# Designing a minibinder against an Oceanobacillus SLAP domain-containing protein

The target is a SLAP domain-containing protein from Oceanobacillus.

Target sequence: MPQTLTFEPSWDKALPEQDRLKIKQTFAQIDHDTSEPSITFTPLWQAKNYKGELLVTVIINNYSEKELTFDQTSIHYIERGQILATHFFTLKTVIIPPKTSMPWAFIFPVKNISQQATFDNGFLRLV

Starting binder: QNYLNSKNSSFYFFALINQIIVEIEELEDSMSEEELLKEMRKVFKEVYKEIESEEFKKRLKKFQKDFEKEIKKRFQ

Here is the predicted structure of the unmutated complex.
Amino acid sequence: MPQTLTFEPSWDKALPEQDRLKIKQTFAQIDHDTSEPSITFTPLWQAKNYKGELLVTVIINNYSEKELTFDQTSIHYIERGQILATHFFTLKTVIIPPKTSMPWAFIFPVKNISQQATFDNGFLRLV
Amino acid sequence: QNYLNSKNSSFYFFALINQIIVEIEELEDSMSEEELLKEMRKVFKEVYKEIESEEFKKRLKKFQKDFEKEIKKRFQ
């Protein structure tokens, strides 16, 4: 069953065509051939915001047969094999159908970020 | 991986959009429509200070108008 790329409605309205194409190209390059139904995060971008929070933009890949939601869902931010931030996410508008990918940005509060974080080449893992 | 750490990156702009959405959703159940719209404008003001690109500022104005309209519909 082929993986589908979708956009959250507010994201969809704000996303200019050039940036939409970049996300589609990244999605097309992902190897979606997985033998296990799993949830993965493909990194797109990361940085600190003006409040010092860590913003991690990814493509969320739902390879499972079930709808994916985020309700007090724990996510690790990892650099070079080390867990450098952990946060619980409740995202009311993010509902991801089976076999569906969606771009999203996860925000980690300053207090949850290890002082060892360099904010380069990080990735996310569902706990 | 295609990581971009520039504040002029379109991905930074969209991460700030996600931030606004999440922050406003956290407040939505605890405020009246008028209170929420006032708080939204404060949040947008801080994000406007962060955006350097005039193109992204125009997109942010469009998003703000559309998002406020959506919020008003939710309070009908």

All structures and outcomes here come from a computer model and, however plausible, have not been checked by experiment.

## Candidate 1

Q: How do Y12R and R59E compare with the reference, the best design so far, which is initially the starting binder?

A: The pair is predicted to bind worse and is dropped. In the reference, binder Tyr12 in the first helix rests against target Trp45, Asn49 and Leu55, and Arg59 in the third helix meets target Pro16. The candidate has no reliable placement, so the loss of Tyr12's ring is only a possible explanation.

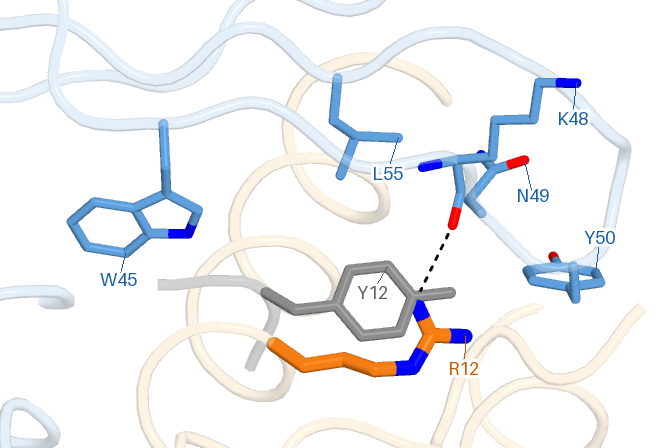
Y12R near target Trp45, Asn49 and Leu55, with the old side chain gray, the new one orange and target residues blue. Each close-up shows one of several predicted models, with close polar atoms joined by dashes; the description keeps to bonds found in a majority of the models.

## Candidate 2

Q: What happens with A15V and V47L?

A: These changes are computed to be unfavorable. Binder Ala15 sits against target Trp45 and Leu55, and Val47 in the second helix against target Tyr50. Both replacements add bulk and might crowd the interface, but the modelled complex is too uncertain to tell.

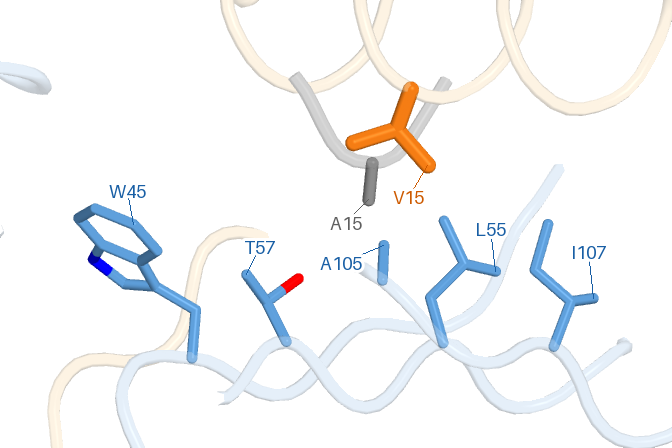
A15V near target Trp45 and Leu55.

## Candidate 3

Q: What do N18S and E46N do?

A: Together they are predicted to improve binding greatly, and both enter the reference. Like the asparagine before it, binder Ser18 hydrogen-bonds to target Trp11 and touches Trp104 and Ala105, but it adds a hydrogen bond to the Ala105 backbone. Binder Asn46 keeps the contact with target Tyr50.

The smaller serine may let the helix settle closer, since binder Met-free neighbors Phe14 and Ile17 also form new interactions with target Trp11. Neither change is tested alone.

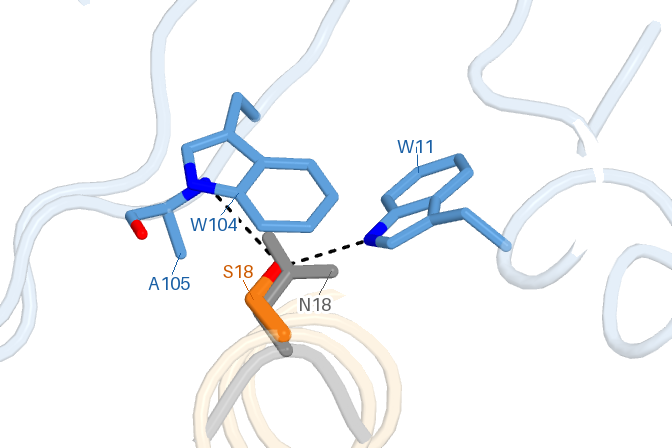
N18S with target Trp11, Trp104 and Ala105.

## Candidate 4

Q: How does the binder respond to S18M, E23D, E25L and E50L?

A: It is predicted to bind far worse. Methionine lacks the hydroxyl of binder Ser18, and leucine cannot make Glu25's side-chain hydrogen bond to target Thr93. Aspartate shortens binder Glu23, which pairs with target Lys51, while Leu50 removes a charge beside target Tyr50. With no dependable structure for the candidate, the cause stays open.

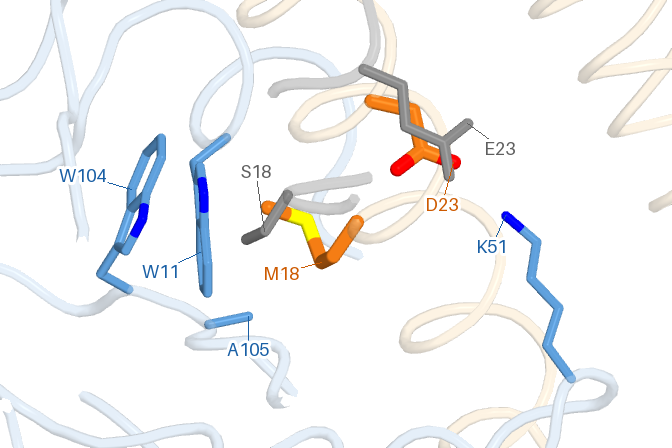
S18M and E23D with target Trp11, Lys51, Trp104 and Ala105.

## Candidate 5

Q: What is the effect of F14G and Q19D?

A: The combination is predicted to impair binding. Binder Phe14 covers target Trp11, Leu15, Pro16 and Asp19, whereas glycine retains only the backbone hydrogen bond to Trp11. Binder Asp19 keeps glutamine's hydrogen bond to target Asn49 but loses the one to Tyr50 and brings a negative charge near Glu53. Lost packing and repulsion could both contribute.

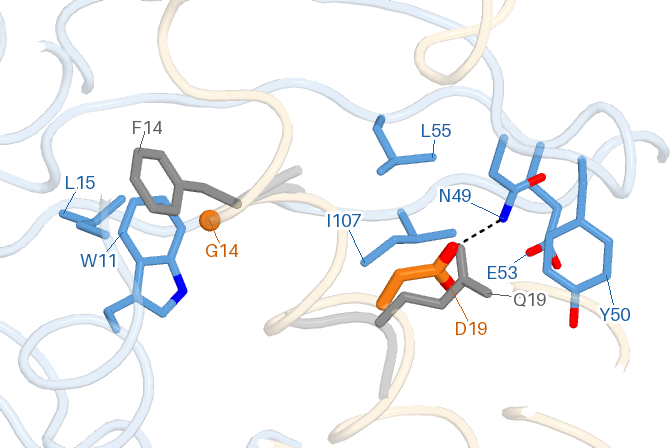
Q19D and F14G with target Trp11, Leu15, Asn49, Tyr50 and Glu53.

## Candidate 6

Q: Where do F11Y and F13L lead?

A: They are computed to be strongly unfavorable. Binder Tyr11 still meets target Leu44 and Trp45 but loses Ile23, perhaps because a hydroxyl suits that greasy spot poorly. Leu13 gives up phenylalanine's faint contact with target Ala14, and binder Ser18 loses its bond to the target's Ala105 backbone.

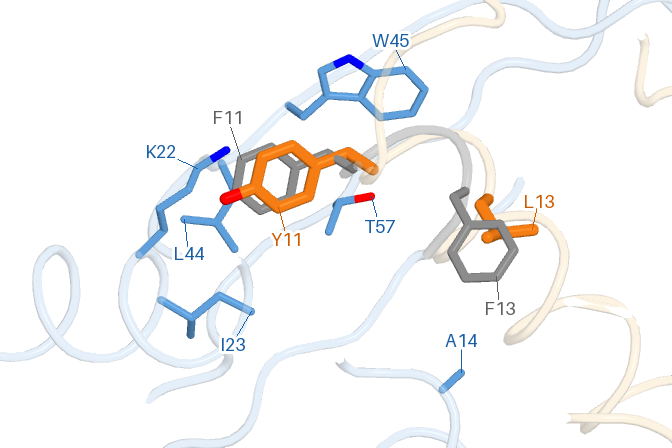
F11Y and F13L with target Ala14, Ile23, Leu44 and Trp45.

## Candidate 7

Q: What if F13L comes with Y3W instead?

A: This candidate is predicted to bind much worse. In the binder's opening loop, Tyr3 only grazes target Asn121, while Trp3 spreads across Pro43 through Gln46, Val56, Asn121 and Gly122. Yet binder Ile17 leaves target Trp11 and Ala14, and Ser18 again loses its bond to target Ala105. Extra loop contact evidently does not compensate. F13L is the common suspect, though it is never isolated.

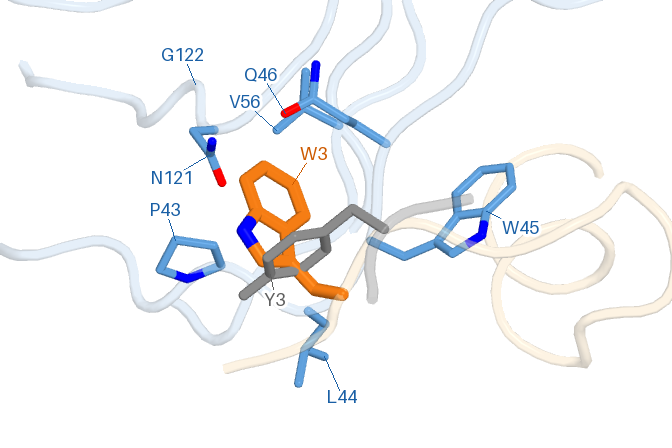
Y3W with target Pro43, Trp45, Gln46 and Asn121.

## Candidate 8

Q: How do S9W and F67N fare?

A: A large loss in binding is predicted. Binder Ser9, just before the first helix, hydrogen-bonds to target Trp45; tryptophan abandons that partner for Lys22. Binder Asn67 loses a marginal contact with target Ser10. Backbone hydrogen bonds from binder Leu4 and Phe14 also disappear, suggesting a wider disturbance.

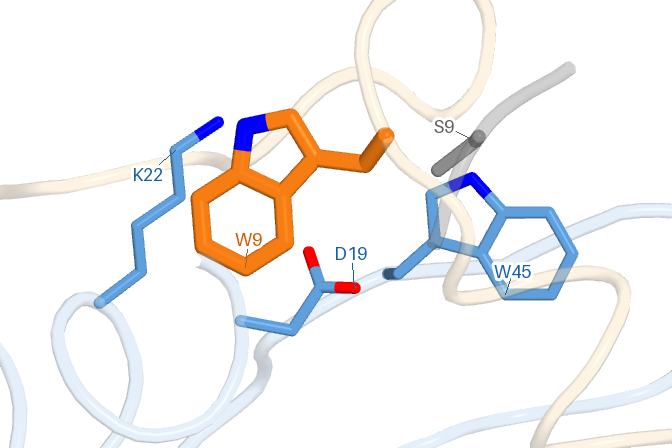
S9W with target Asp19, Lys22 and Trp45.

## Candidate 9

Q: What follows from F14M and F56Y?

A: The pair is predicted to bind better and becomes the reference. Binder Met14 keeps target Trp11 and Leu15, trading Pro16 and Asp19 for Ala14. Tyr56 in the binder's third helix now reaches target Pro16, where phenylalanine had no lasting contact. A flexible hydrophobic chain and a neighboring ring may share this patch well, though their contributions cannot be separated.

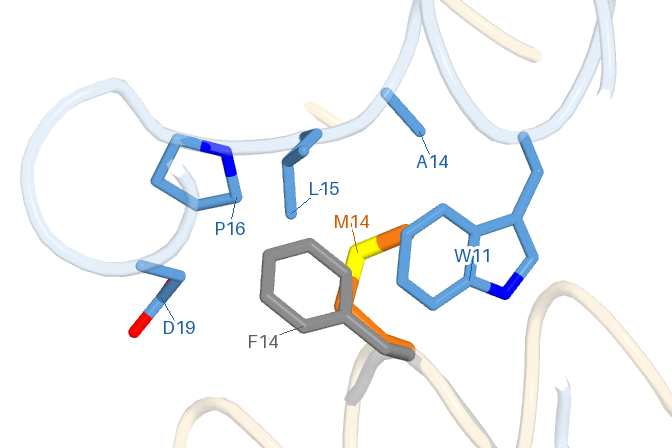
F14M with target Trp11, Ala14, Leu15, Pro16 and Asp19.

## Candidate 10

Q: What comes of I21V and V22Q?

A: Predicted binding is about the same, so the reference stays. Binder Val21 keeps target Trp104 but loses Ser10. Gln22 reaches further than valine, touching target Phe89, Leu91 and Ile107 and hydrogen-bonding to the Ile107 backbone. Binder Ile17, however, loses target Trp11, so gains and losses may cancel.

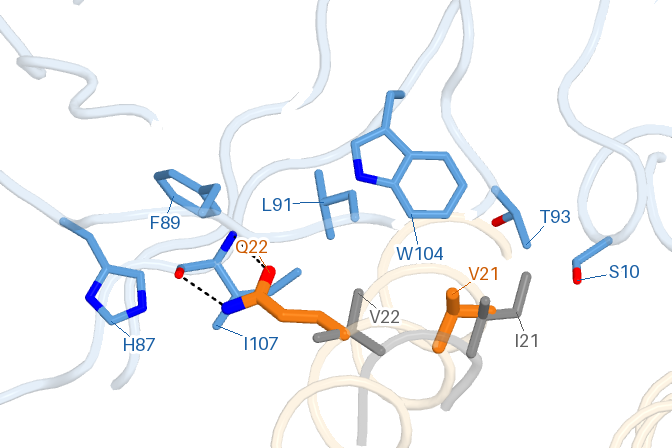
I21V and V22Q with target Ser10, Phe89, Leu91, Trp104 and Ile107.

## Candidate 11

Q: How do N2A, L16I, Q19N and R59N affect the design?

A: They are predicted to impair binding severely. Binder Asn19 loses glutamine's hydrogen bonds to target Asn49 and Tyr50, and Asn59 loses arginine's bond to the target's Ala14 backbone. Both may simply be too short. Binder Ala2 and Ile16 shed light contacts, and the salt bridge from binder Glu23 to target Lys51 goes too.

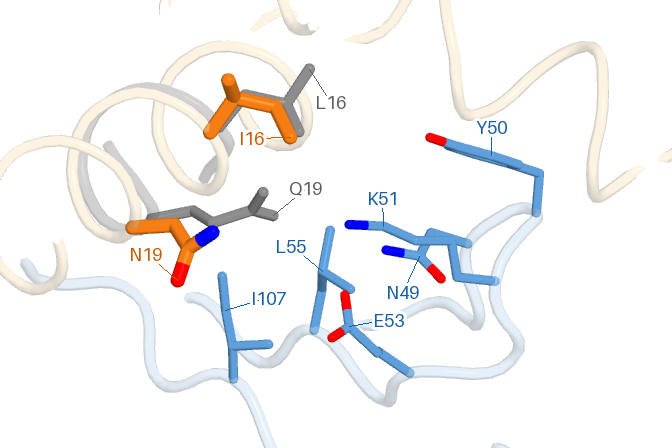
Q19N and L16I with target Asn49, Tyr50, Lys51 and Ile107.

## Candidate 12

Q: What about S9M and E50V?

A: The result is computed to be unfavorable. Binder Met9 loses serine's contact with target Trp45, as tryptophan did, hinting that a small residue fits best here. Val50 still touches target Tyr50, but binder Gln19 no longer hydrogen-bonds to target Asn49 or Tyr50.

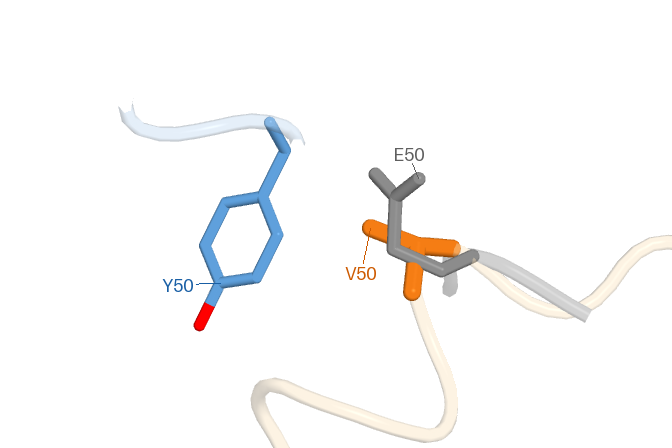
E50V beside target Tyr50.

## Candidate 13

Q: What do Y3I, F11W, F13Y and Q19R bring?

A: This set is predicted to improve binding, and all four changes carry forward. Binder Trp11 extends phenylalanine's contacts with target Ile23 and Trp45 to Asp19, Lys22, Leu44 and Thr57. Arg19 exchanges glutamine's hydrogen bonds for a salt bridge with target Glu53, despite the like charge of nearby Lys51. Tyr13 stays on target Ala14, and Ile3 brushes target Lys48.

The binder also shifts: its Glu50 now pairs with target Lys51, while Ser18 loses the bond to target Ala105. The broader ring and new charge pairs are plausible sources of the gain.

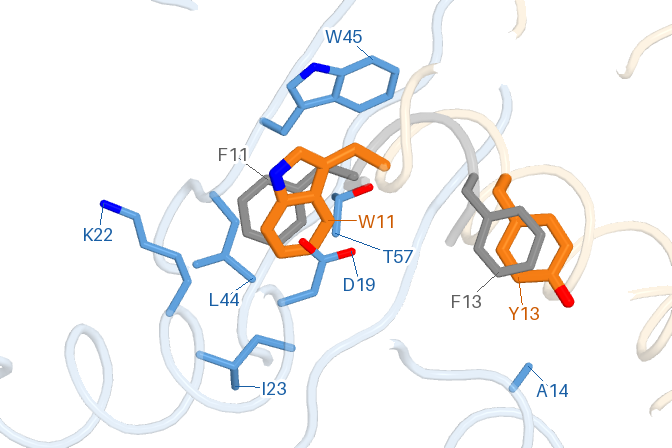
F11W and F13Y with target Ala14, Lys22, Ile23, Leu44, Trp45 and Thr57.

## Candidate 14

Q: How does the design take Y12R, V22G, E50K and R59K?

A: Binding is predicted to be far worse. Binder Arg12 swaps tyrosine's contact with target Leu55 for a hydrogen bond to the Lys48 backbone. Lys50 puts a like charge beside target Lys51, where glutamate made a salt bridge, and binder Lys59 loses target Pro16. Gly22 removes only light contacts but may destabilize the binder's helix.

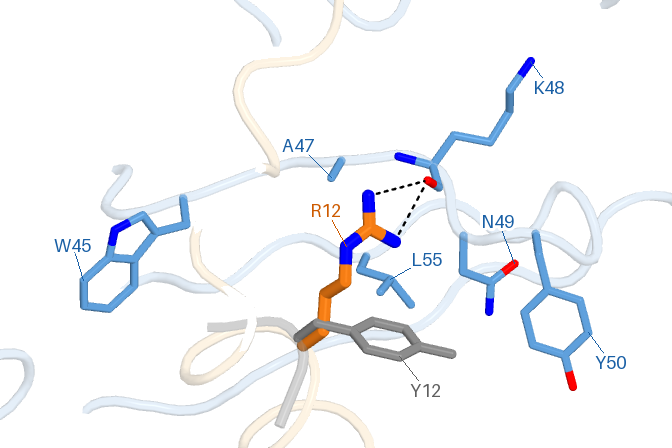
Y12R with target Lys48, Asn49 and Leu55.

## Candidate 15

Q: What is the outcome of M31L and F67M?

A: The pair is computed to be about neutral and is not kept. Binder position 31, in a loop, has no lasting target contact with either residue, and Met67 skims target Ser10 just as phenylalanine does. Both sites appear peripheral enough to accept these hydrophobic swaps.

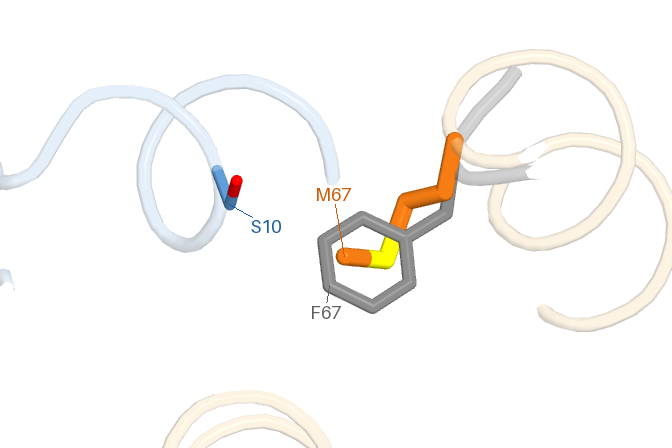
F67M near target Ser10.

## Candidate 16

Q: What results from K7E and R74K?

A: Predicted binding hardly changes, and the reference stands. Binder Glu7 loses lysine's contact with target Tyr50, which seems dispensable. Position 74, near the binder's end, makes no lasting target contact either way.

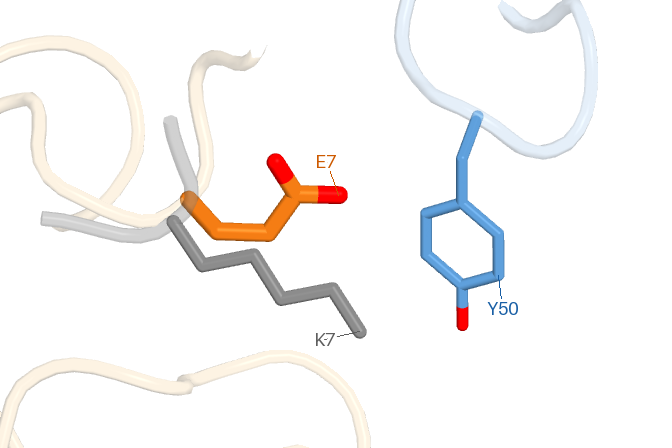
K7E near target Tyr50.

## Candidate 17

Q: How do N2Q, L4F, I17L and E25I perform?

A: They are computed to be highly unfavorable. In the reference, binder Asn2 and Leu4 form backbone hydrogen bonds with target Lys48; Gln2 and Phe4 lose these and lie against target Gln46 and Ala47 instead. Binder Leu17 loses target Trp11, and Ile25 loses the hydrogen bond to target Lys92. Loosening at both the loop and the helix may explain the drop.

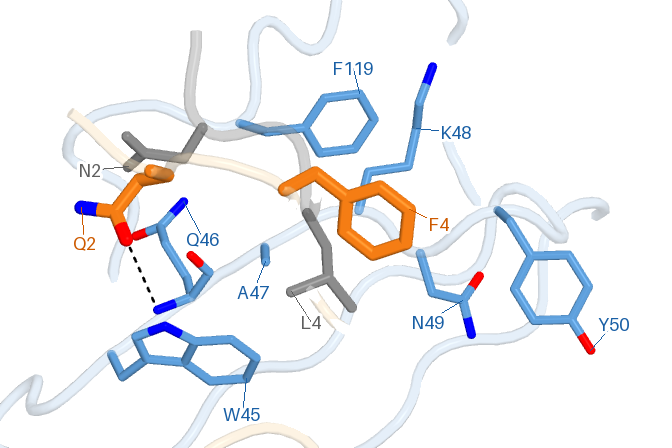
L4F and N2Q with target Gln46, Ala47, Lys48, Asn49 and Phe119.

## The resulting design

Candidate 13 is the best overall. It carries Y3I, F11W, F13Y, F14M, N18S, Q19R, E46N and F56Y, has a confidently modelled interface, and is predicted to bind far better than the start.

Final binder: QNILNSKNSSWYYMALISRIIVEIEELEDSMSEEELLKEMRKVFKNVYKEIESEEYKKRLKKFQKDFEKEIKKRFQ

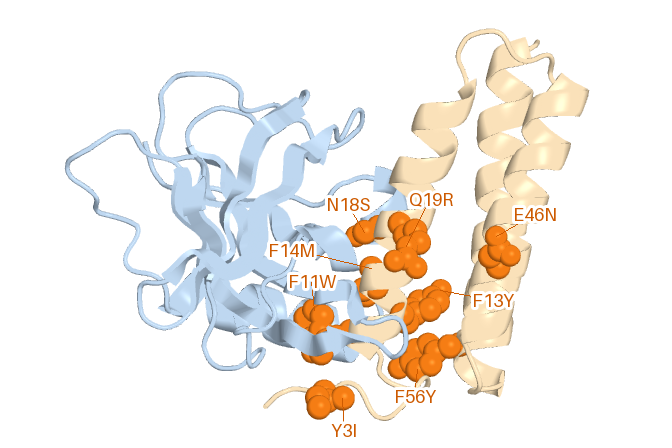
The final complex, with the target pale blue, the binder pale orange and side chains that differ from the start as orange spheres.

## What this target wants

The predictions favor an interface carried by the binder's first helix, though every lesson comes from changes made in groups. Binder position 11 suits a broad tryptophan against target Ile23, Leu44 and Trp45. Hydrophobic Met14 and Ile17 cover target Trp11 and Ala14, while a small polar Ser18 hydrogen-bonds to target Trp11. Aromatic rings are favored at binder positions 12 and 13, and small residues at 9 and 15.

Around this core, the predictions favor a long, positive Arg19 facing target Glu53, an acidic Glu50 facing target Lys51, Glu25 beside target Lys92 and Thr93, and Arg59 on target Pro16. The binder's Asn2 and Leu4 hold its opening loop against the target's Lys48 backbone.

Choices to avoid, judging by the candidates predicted to bind worse, include arginine at binder position 12, leucine at 13, glycine at 14, short side chains at 19, lysine at 50, and extra bulk at 3, 4, 9 or 18.